# A minibinder against the ThsB TIR-like domain

The site on Thoeris protein ThsB, a TIR-like domain-containing protein from an Actinomycetes bacterium, poses a problem of mixed chemistry. Aromatic and small nonpolar side chains lie among glutamates and lysines, and nearby loops offer backbone groups for hydrogen bonding. A binder has to cover the nonpolar surface without cutting off from water any polar group that it cannot partner.

Target sequence: MAKVRLFISYDYDNDAFLTEALVEQSKKTDSPFEFTDASVKVHLTGDWEEKVRGRIDRADQVAVICGKNTTTATGVTAEIEIAQALGKPYFLLAGYSSGGNKKPKSALASDKMYEWTWPNLKSLISGNR

Starting binder, 89 residues: MEAHFLVVGAEEDVKRVQDLLEKRAAELGLVHNPSFIPPDPGDEWTLAFKPMAPDGSEFSDEIMEKLRETADFLREKFPGKIRLRLFEQ

In silico complex, binder last:
């Protein structure tokens, strides 16, 4: 069964360490996904948006890690807007078990933020919303 | 320098590690933001744990060495029970 190619959108300044947990989960034998490109290390300048658009376009889905400062994460806001423009499926994960996780500005009111568990992640990757 | 821990193991062991990391962070004057991720029933839990200076500054070499010592201590305390990685950036 082909794995879903996943782009991770996250608040680089605050939440980058959470991507390592997602990388570890991708190595599980029942993992339904793999990464196309895990890093958003360059601030939006010049043609940065064109490069990120290419990465999102090559992905099958976008996973958005929501943290405590995600409302002001301009990279995440832009990446979701790109996914929306391309018709690319995306979903929101609550990054911190303590709560206080914020939706990015560009998320729709109807976008649910899902608890980050392995069962939920597998279900989301399969297309369930 | 920045650092974070990734810990995988049984629920009870990972929760114990989280408690010890929180205590150690407090002893070092650091704050933290854990993510504790449930697995399928009967499988291993994942903890992502990032200690941070309260002012957002990077760690001194002394703090980083103490975090390395903490990683070693935790591995020895939970032999064969956890997989623990310390990431340094």
């Amino acid at each position: 069964m082909a794995k879903v190619r996943l782009f991770i959108s996250y608040d680089y300044d605050n939440d980058a360490f959470l991507t390592e947990a997602l990388v570890e989960q991708s190595k599980k034998t029942d993992s339904p996904f793999e990464f196309t490109d895990a890093s958003v290390k360059v601030h939006l300048t010049g043609d940065w948006e064109e490069k990120v658009r290419g990465r999102i376009d090559r992905a099958d889905q976008v996973a958005v890690i929501c943290g405590k400062n995600t409302t002001t994460a301009t990279g995440v806001t832009a990446e979701i807007e790109i996914a929306q423009a391309l018709g690319k499926p995306y979903f929101l994960l609550a990054g911190y078990s303590s709560g206080g996780n914020k939706k990015p500005k560009s998320a729709l009111a109807s976008d649910k933020m899902y608890e980050w568990t392995w069962p939920n992640l597998k279900s989301l990757i399969s297309g369930n919303r | 320098m920045e650092a974070h821990f990734l810990v995988v193991g049984a629920e009870e062991d990972v929760k114990r590690v989280q408690d010890l990391l929180e205590k150690r962070a407090a002893e070092l004057g650091l704050v933290h933001n854990p993510s504790f991720i449930p697995p399928d029933p009967g499988d291993e839990w994942t903890l992502a744990f990032k200690p941070m200076a309260p002012d957002g500054s990077e760690f001194s070499d002394e703090i980083m060495e103490k975090l390395r010592e903490t990683a070693d201590f935790l591995r020895e305390k939970f032999p064969g029970k956890i997989r623990l990685r310390l990431f340094e950036q």

All structures and outcomes here are computed rather than measured, and each change is judged by how a model scores the interface.

The starting binder meets the target with four strands and the loop that follows strand 2. Each step makes one change to the baseline, the best design so far, and only a superior variant replaces it.

## The loop and its flanking strands

Step 1 makes P38Y in the loop, and the variant is far inferior by the score. The binder's P38 rests against target T117 and shares a backbone-to-backbone hydrogen bond with target W118. With tyrosine, no reliable pose is predicted, so there are no new contacts to compare. Proline restricts the backbone and takes little room, and a large aromatic side chain may upset both the geometry of that bond and the fit around it. P38 stays.

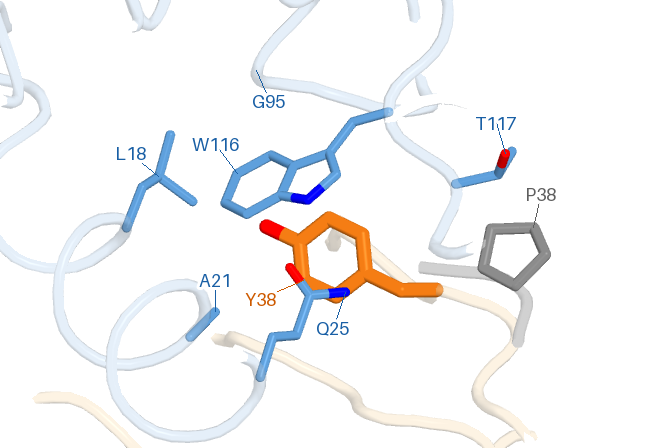
P38Y laid onto the baseline's pose, with the old side chain in gray, the new one in orange, and target L18, A21, Q25, G95, W116 and T117 in blue. Each close-up shows one of several predicted models, with close polar atoms joined by dashes; the text follows the consensus of the predictions, so the two can differ.

Step 2, T46L on strand 3, is superior by the score and becomes the baseline. Threonine only grazes target A21, whereas leucine lies against target A21, E24 and Q25. The likely benefit is nonpolar reach. Glutamate and glutamine have polar tips, but their methylene groups, together with the alanine methyl, offer a surface that leucine can cover.

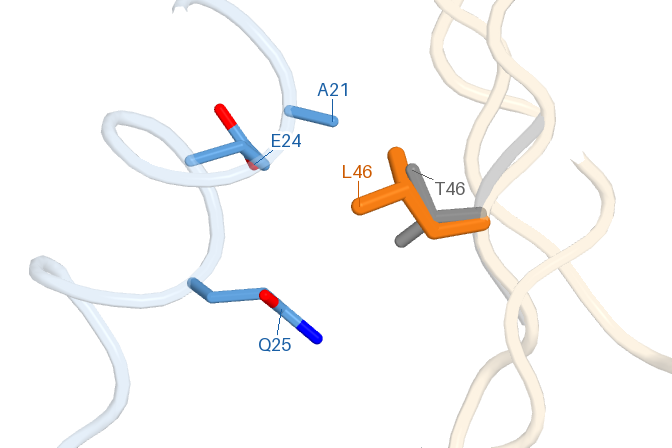
T46L with target A21, E24 and Q25.

Step 3 makes I37R on strand 2, with a far inferior result. The binder's I37 sits against target W116 and T117, while the arginine variant cannot be placed with confidence. A plausible reason is that arginine brings a strongly hydrated charge to a spot better suited to uncharged packing. The baseline keeps isoleucine.

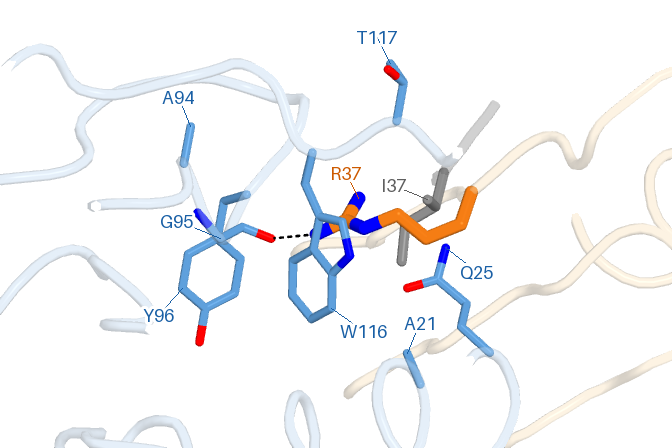
I37R with target A21, Q25, A94, G95, Y96, W116 and T117.

## Helix 1 and the face of the sheet

In step 4, E22K in the binder's first helix proves far inferior and is dropped. Neither side chain makes a lasting contact with the target, although the binder's I37 loses its contact with target T117. The contacts do not explain so large a fall. Reversing the charge might affect the binder's fold or its overall electrostatics.

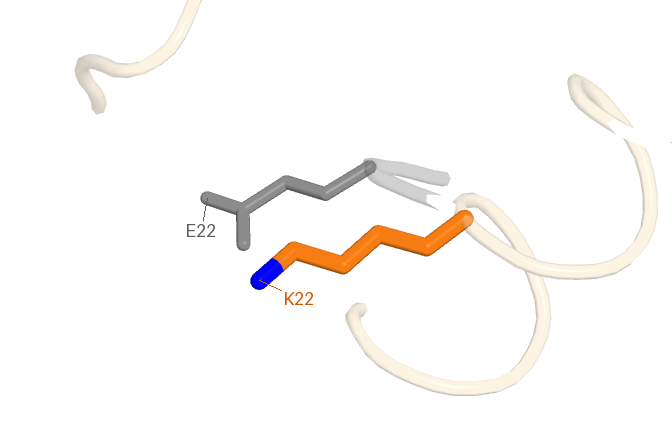
E22K, with no target residue near enough to be drawn.

Step 5, S35A on strand 2, is inferior by the score. Serine hydrogen-bonds to the backbone of target G95, while alanine only brushes target L18, G95 and S97. The neighboring bond from the backbone of binder F36 to target S97 also disappears. The serine hydroxyl thus seems to help hold this stretch of strand against the target loop, and it is retained.

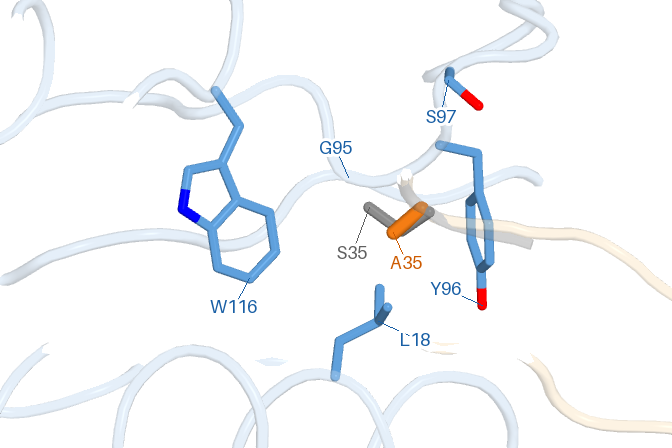
S35A with target L18, G95, Y96, S97 and W116.

Step 6 makes L46S on strand 3, which scores as far inferior. Leucine covers target A21, E24 and Q25, but with serine the complex has no dependable pose. This agrees with step 2 in suggesting that a short, polar side chain is a poor match for this part of the target helix. L46 remains.

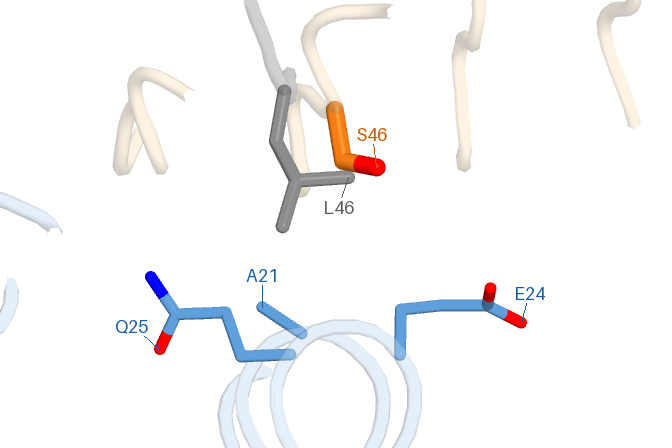
L46S with target A21, E24 and Q25.

With K50E, also on strand 3, step 7 gives a far inferior design, which is discarded. The binder's K50 lies against target F17, and the glutamate variant yields no trustworthy placement. Lysine can lay a long hydrocarbon stem along an aromatic ring. Glutamate has a shorter stem and a negative charge, probably an unfavorable neighbor for the ring's electron-rich face.

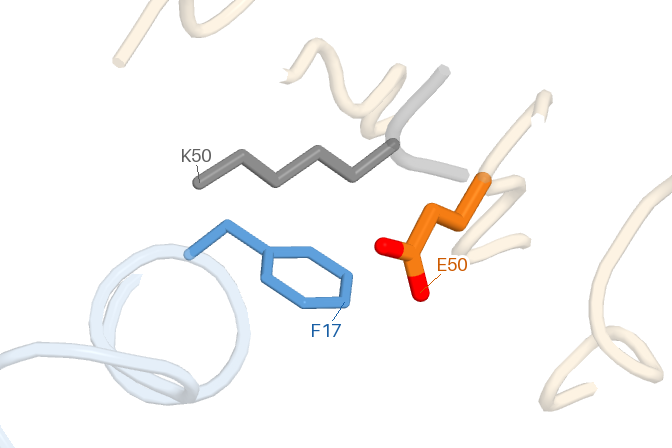
K50E with target F17.

Step 8 makes I37E on strand 2, and the score rates it far inferior. Isoleucine's packing against target W116 and T117 gives way to an uncertain pose. Since arginine fares similarly, the difficulty seems to be burying a charge of either sign here. The baseline is unchanged.

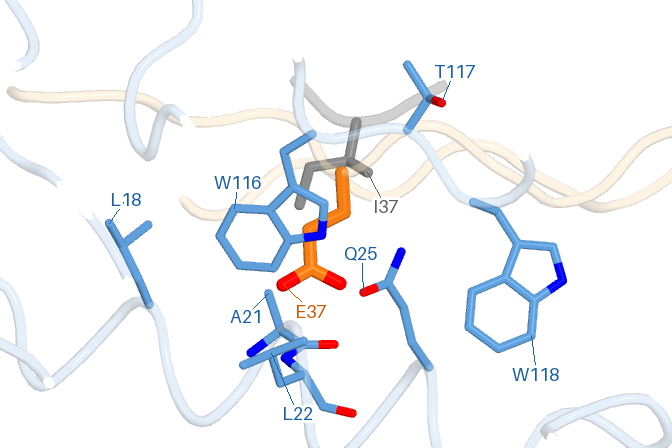
I37E laid onto the baseline's pose, with target L18, A21, L22, Q25, W116, T117 and W118.

## Around the target's tryptophans and helical face

Step 9, P39G in the loop, is superior by the score and is carried forward with T46L. Proline and glycine both make only glancing contact with target W118 and P119, and the differences appear elsewhere. Binder L6 gains packing against target E20, binder N33 hydrogen-bonds to target S98, and the backbone of binder P34 bonds to target S97. Meanwhile, binder L46 loses contact with target Q25. A more flexible loop may let the sheet settle differently on the target.

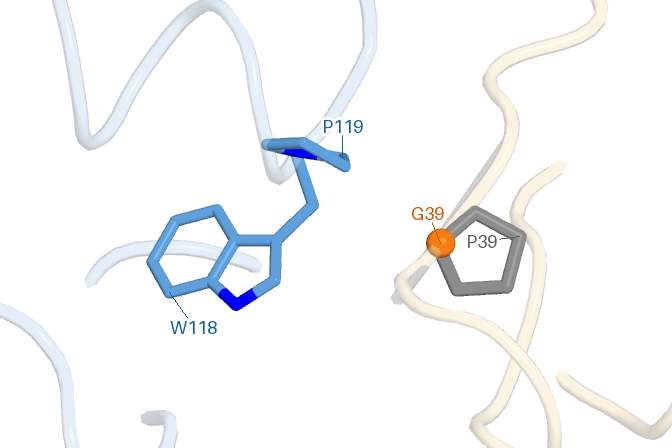
P39G with target W118 and P119.

Step 10 makes L46I on strand 3 and comes out about level with the baseline. Leucine now contacts target A21 and E24, and isoleucine keeps those while adding target Q25. The added contact brings no evident advantage, which suggests that nonpolar bulk matters more here than where the side chain branches. Leucine stays.

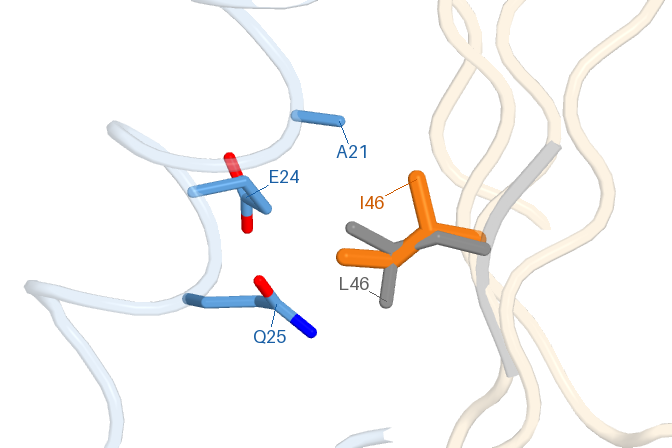
L46I with target A21, E24 and Q25.

In step 11, I37V on strand 2 is inferior and is not adopted. Valine still meets target W116 and T117, but the bond from the backbone of binder P34 to target S97 is lost. Being one carbon smaller, valine may fill the space less well and let the strand shift, even though it touches the same partners.

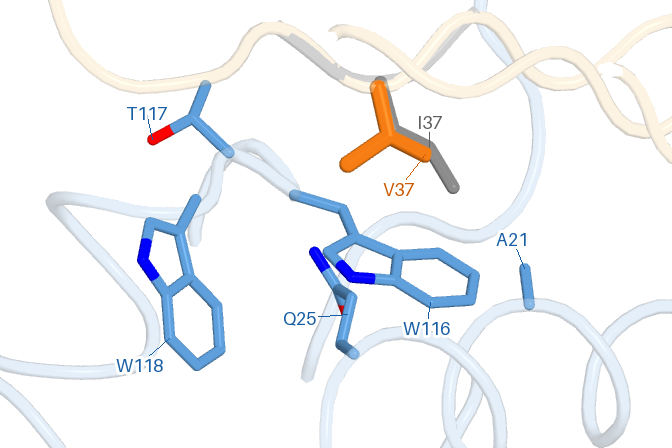
I37V with target A21, Q25, W116, T117 and W118.

## Strand 2 and the target's loops

Step 12 makes P34L on strand 2, a change that is superior by the score and joins the baseline. Proline's backbone bond to target S97 is replaced by light contact between leucine and target Y96 and S97. Binder N33 switches its hydrogen bond from target S98 to target K68, and binder I37 loses contact with target T117. These exchanges do not clearly explain the gain. Proline lacks an amide hydrogen and often distorts a strand, so its removal may matter more than anything leucine touches.

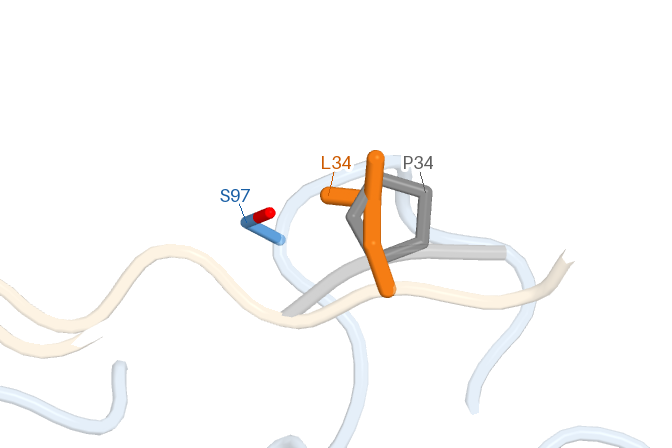
P34L with target S97.

Step 13, I37Y on the same strand, scores about the same as the baseline. Isoleucine here rests on target W116. Tyrosine keeps that contact, reaches target A21 and hydrogen-bonds to the backbone of target G95. Binder S35 gains packing against target Y96 and hydrogen bonding to target S97, including its backbone, while binder N33 loses its bond to target K68. The position appears to have room for a large uncharged side chain, but the rearrangement earns no clear gain and I37 remains.

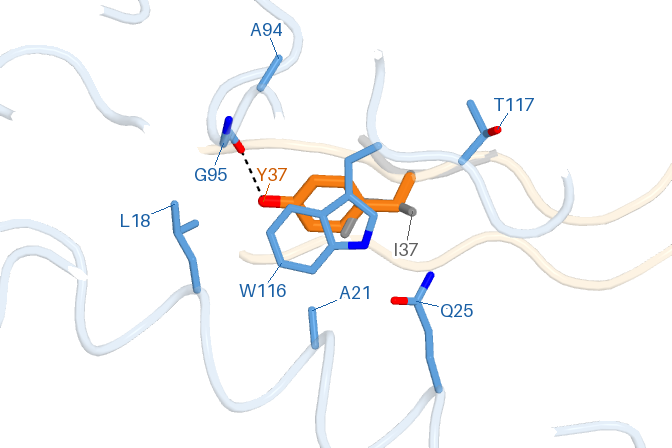
I37Y with target L18, A21, Q25, A94, G95, W116 and T117.

## The sheet across the target helix

Step 14 makes A48Y on strand 3, and the result is inferior by the score. Alanine sits against target F17, and tyrosine extends this to target L18 and Y96. Binder L34 gains a backbone-to-backbone bond with target S97, and binder I37 regains target T117. However, binder K50 comes away from target F17, binder L6 leaves target E24, and binder D43 approaches the like charge of target D30. The bulky ring probably wins its contacts by displacing more useful ones, and A48 is kept.

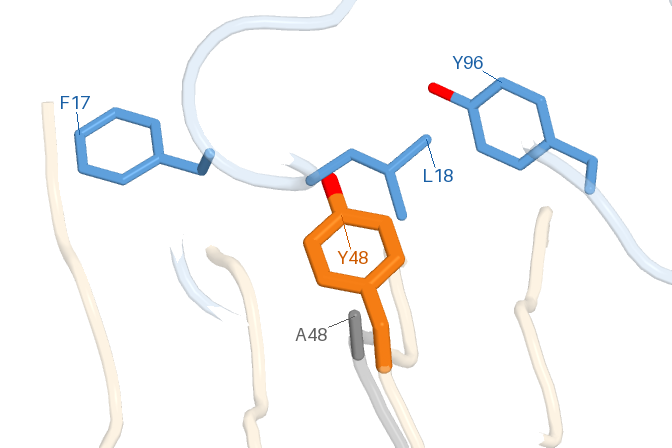
A48Y with target F17, L18 and Y96.

In step 15, L34M on strand 2 leaves the score essentially unchanged. Leucine skims target Y96 and S97, methionine skims target F17 and Y96, and binder S35 gains a bond to the backbone of target S97. Neither side chain packs firmly, which fits the idea that step 12 owes its gain to removing proline. The baseline keeps leucine.

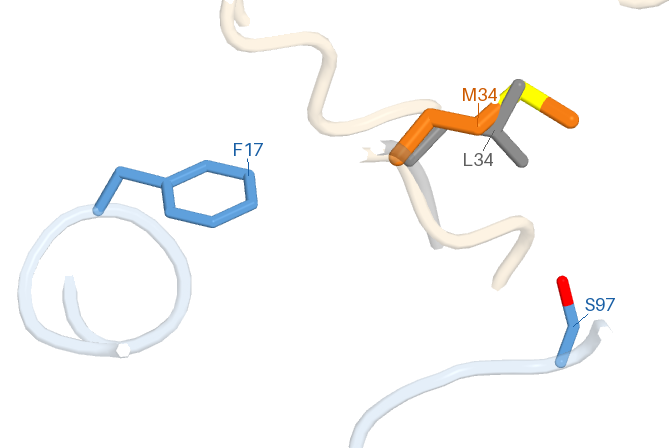
L34M with target F17 and S97.

Step 16, L46F on strand 3, is roughly equal to the baseline and does not replace it. Leucine covers target A21 and E24, whereas phenylalanine lies farther along, on target E24, Q25 and K28. Binder V8 loses its contact with target E24. The larger ring seems to trade one patch of surface for another.

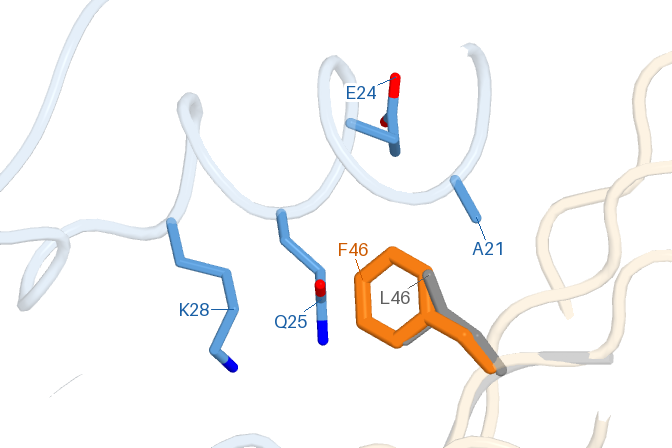
L46F with target A21, E24, Q25 and K28.

Step 17 makes K50L on strand 3, with a score on a par with the baseline. Leucine lies against target F17 just as lysine does. Taken with K50E, this suggests that the position needs hydrocarbon contact and can do without a positive charge, but tolerates a negative one poorly. K50 stays.

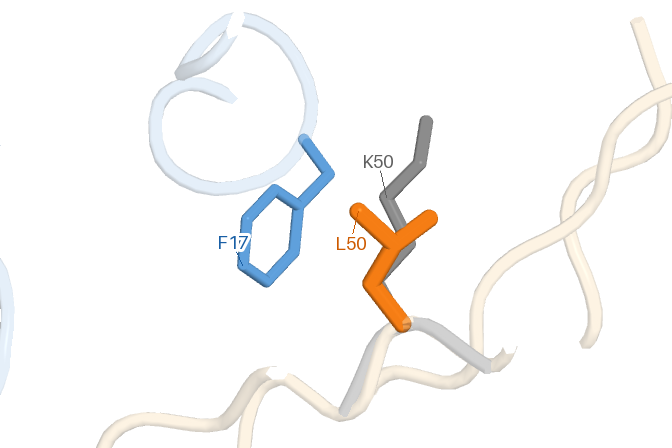
K50L with target F17.

Step 18, F87Y on strand 4, is neither clearly superior nor clearly inferior, so F87 is retained. Both rings rest against target E20, and the added hydroxyl shows no new interaction with the target.

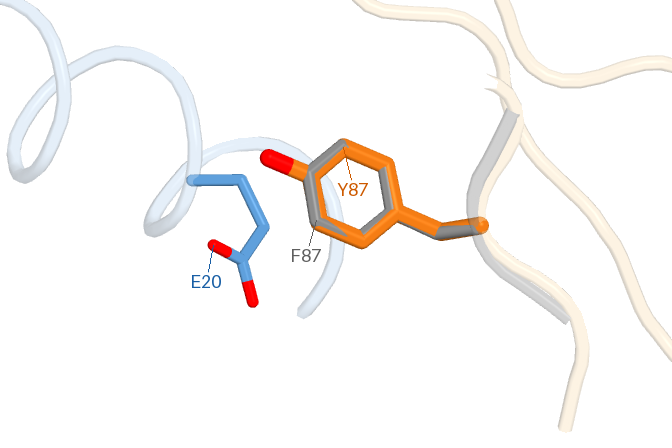
F87Y with target E20.

## The whole interface

The best design overall carries P34L + P39G + T46L. It is far superior to the starting binder by the score, and its interface is predicted with confidence.

Final sequence: MEAHFLVVGAEEDVKRVQDLLEKRAAELGLVHNLSFIPGDPGDEWLLAFKPMAPDGSEFSDEIMEKLRETADFLREKFPGKIRLRLFEQ

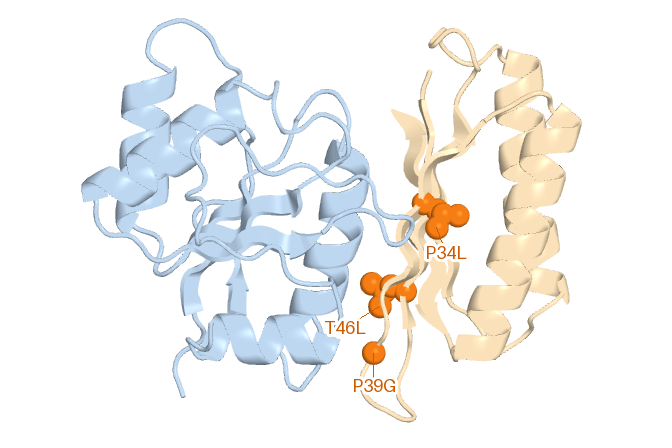
The final complex, with the target in pale blue, the binder in pale orange and the side chains that differ from the start as orange spheres.

Along the target helix, the predictions favor nonpolar cover. Binder position 46 needs a sizeable hydrophobic side chain near target A21, E24 and Q25: leucine, isoleucine and phenylalanine do about equally well, while threonine and serine fall short. Against target F17, they favor alanine over tyrosine at binder position 48, and lysine or leucine at binder position 50.

Along strand 2 and its loop, the predictions favor binder S35 bonded to the backbone of target G95, isoleucine or tyrosine at binder position 37 against target W116, and binder P38 paired with the backbone of target W118. Each proline deserves separate treatment, since binder position 34 scores better as leucine, with methionine comparable, and position 39 as glycine. The modelled salt bridges from binder D40, D43 and R83 to target K122, K28 and E24, respectively, are present in both the starting and final designs, but no step tests them.

The predictions argue against a charge of either sign or the smaller valine at binder position 37, glutamate at 50, loss of the hydroxyl at 35, and tyrosine at 38 or 48. They also disfavor lysine at binder position 22, although it lies away from the interface. Overall, they favor side chains that fill the available space while preserving the hydrogen bonds to the backbone of target G95 and W118.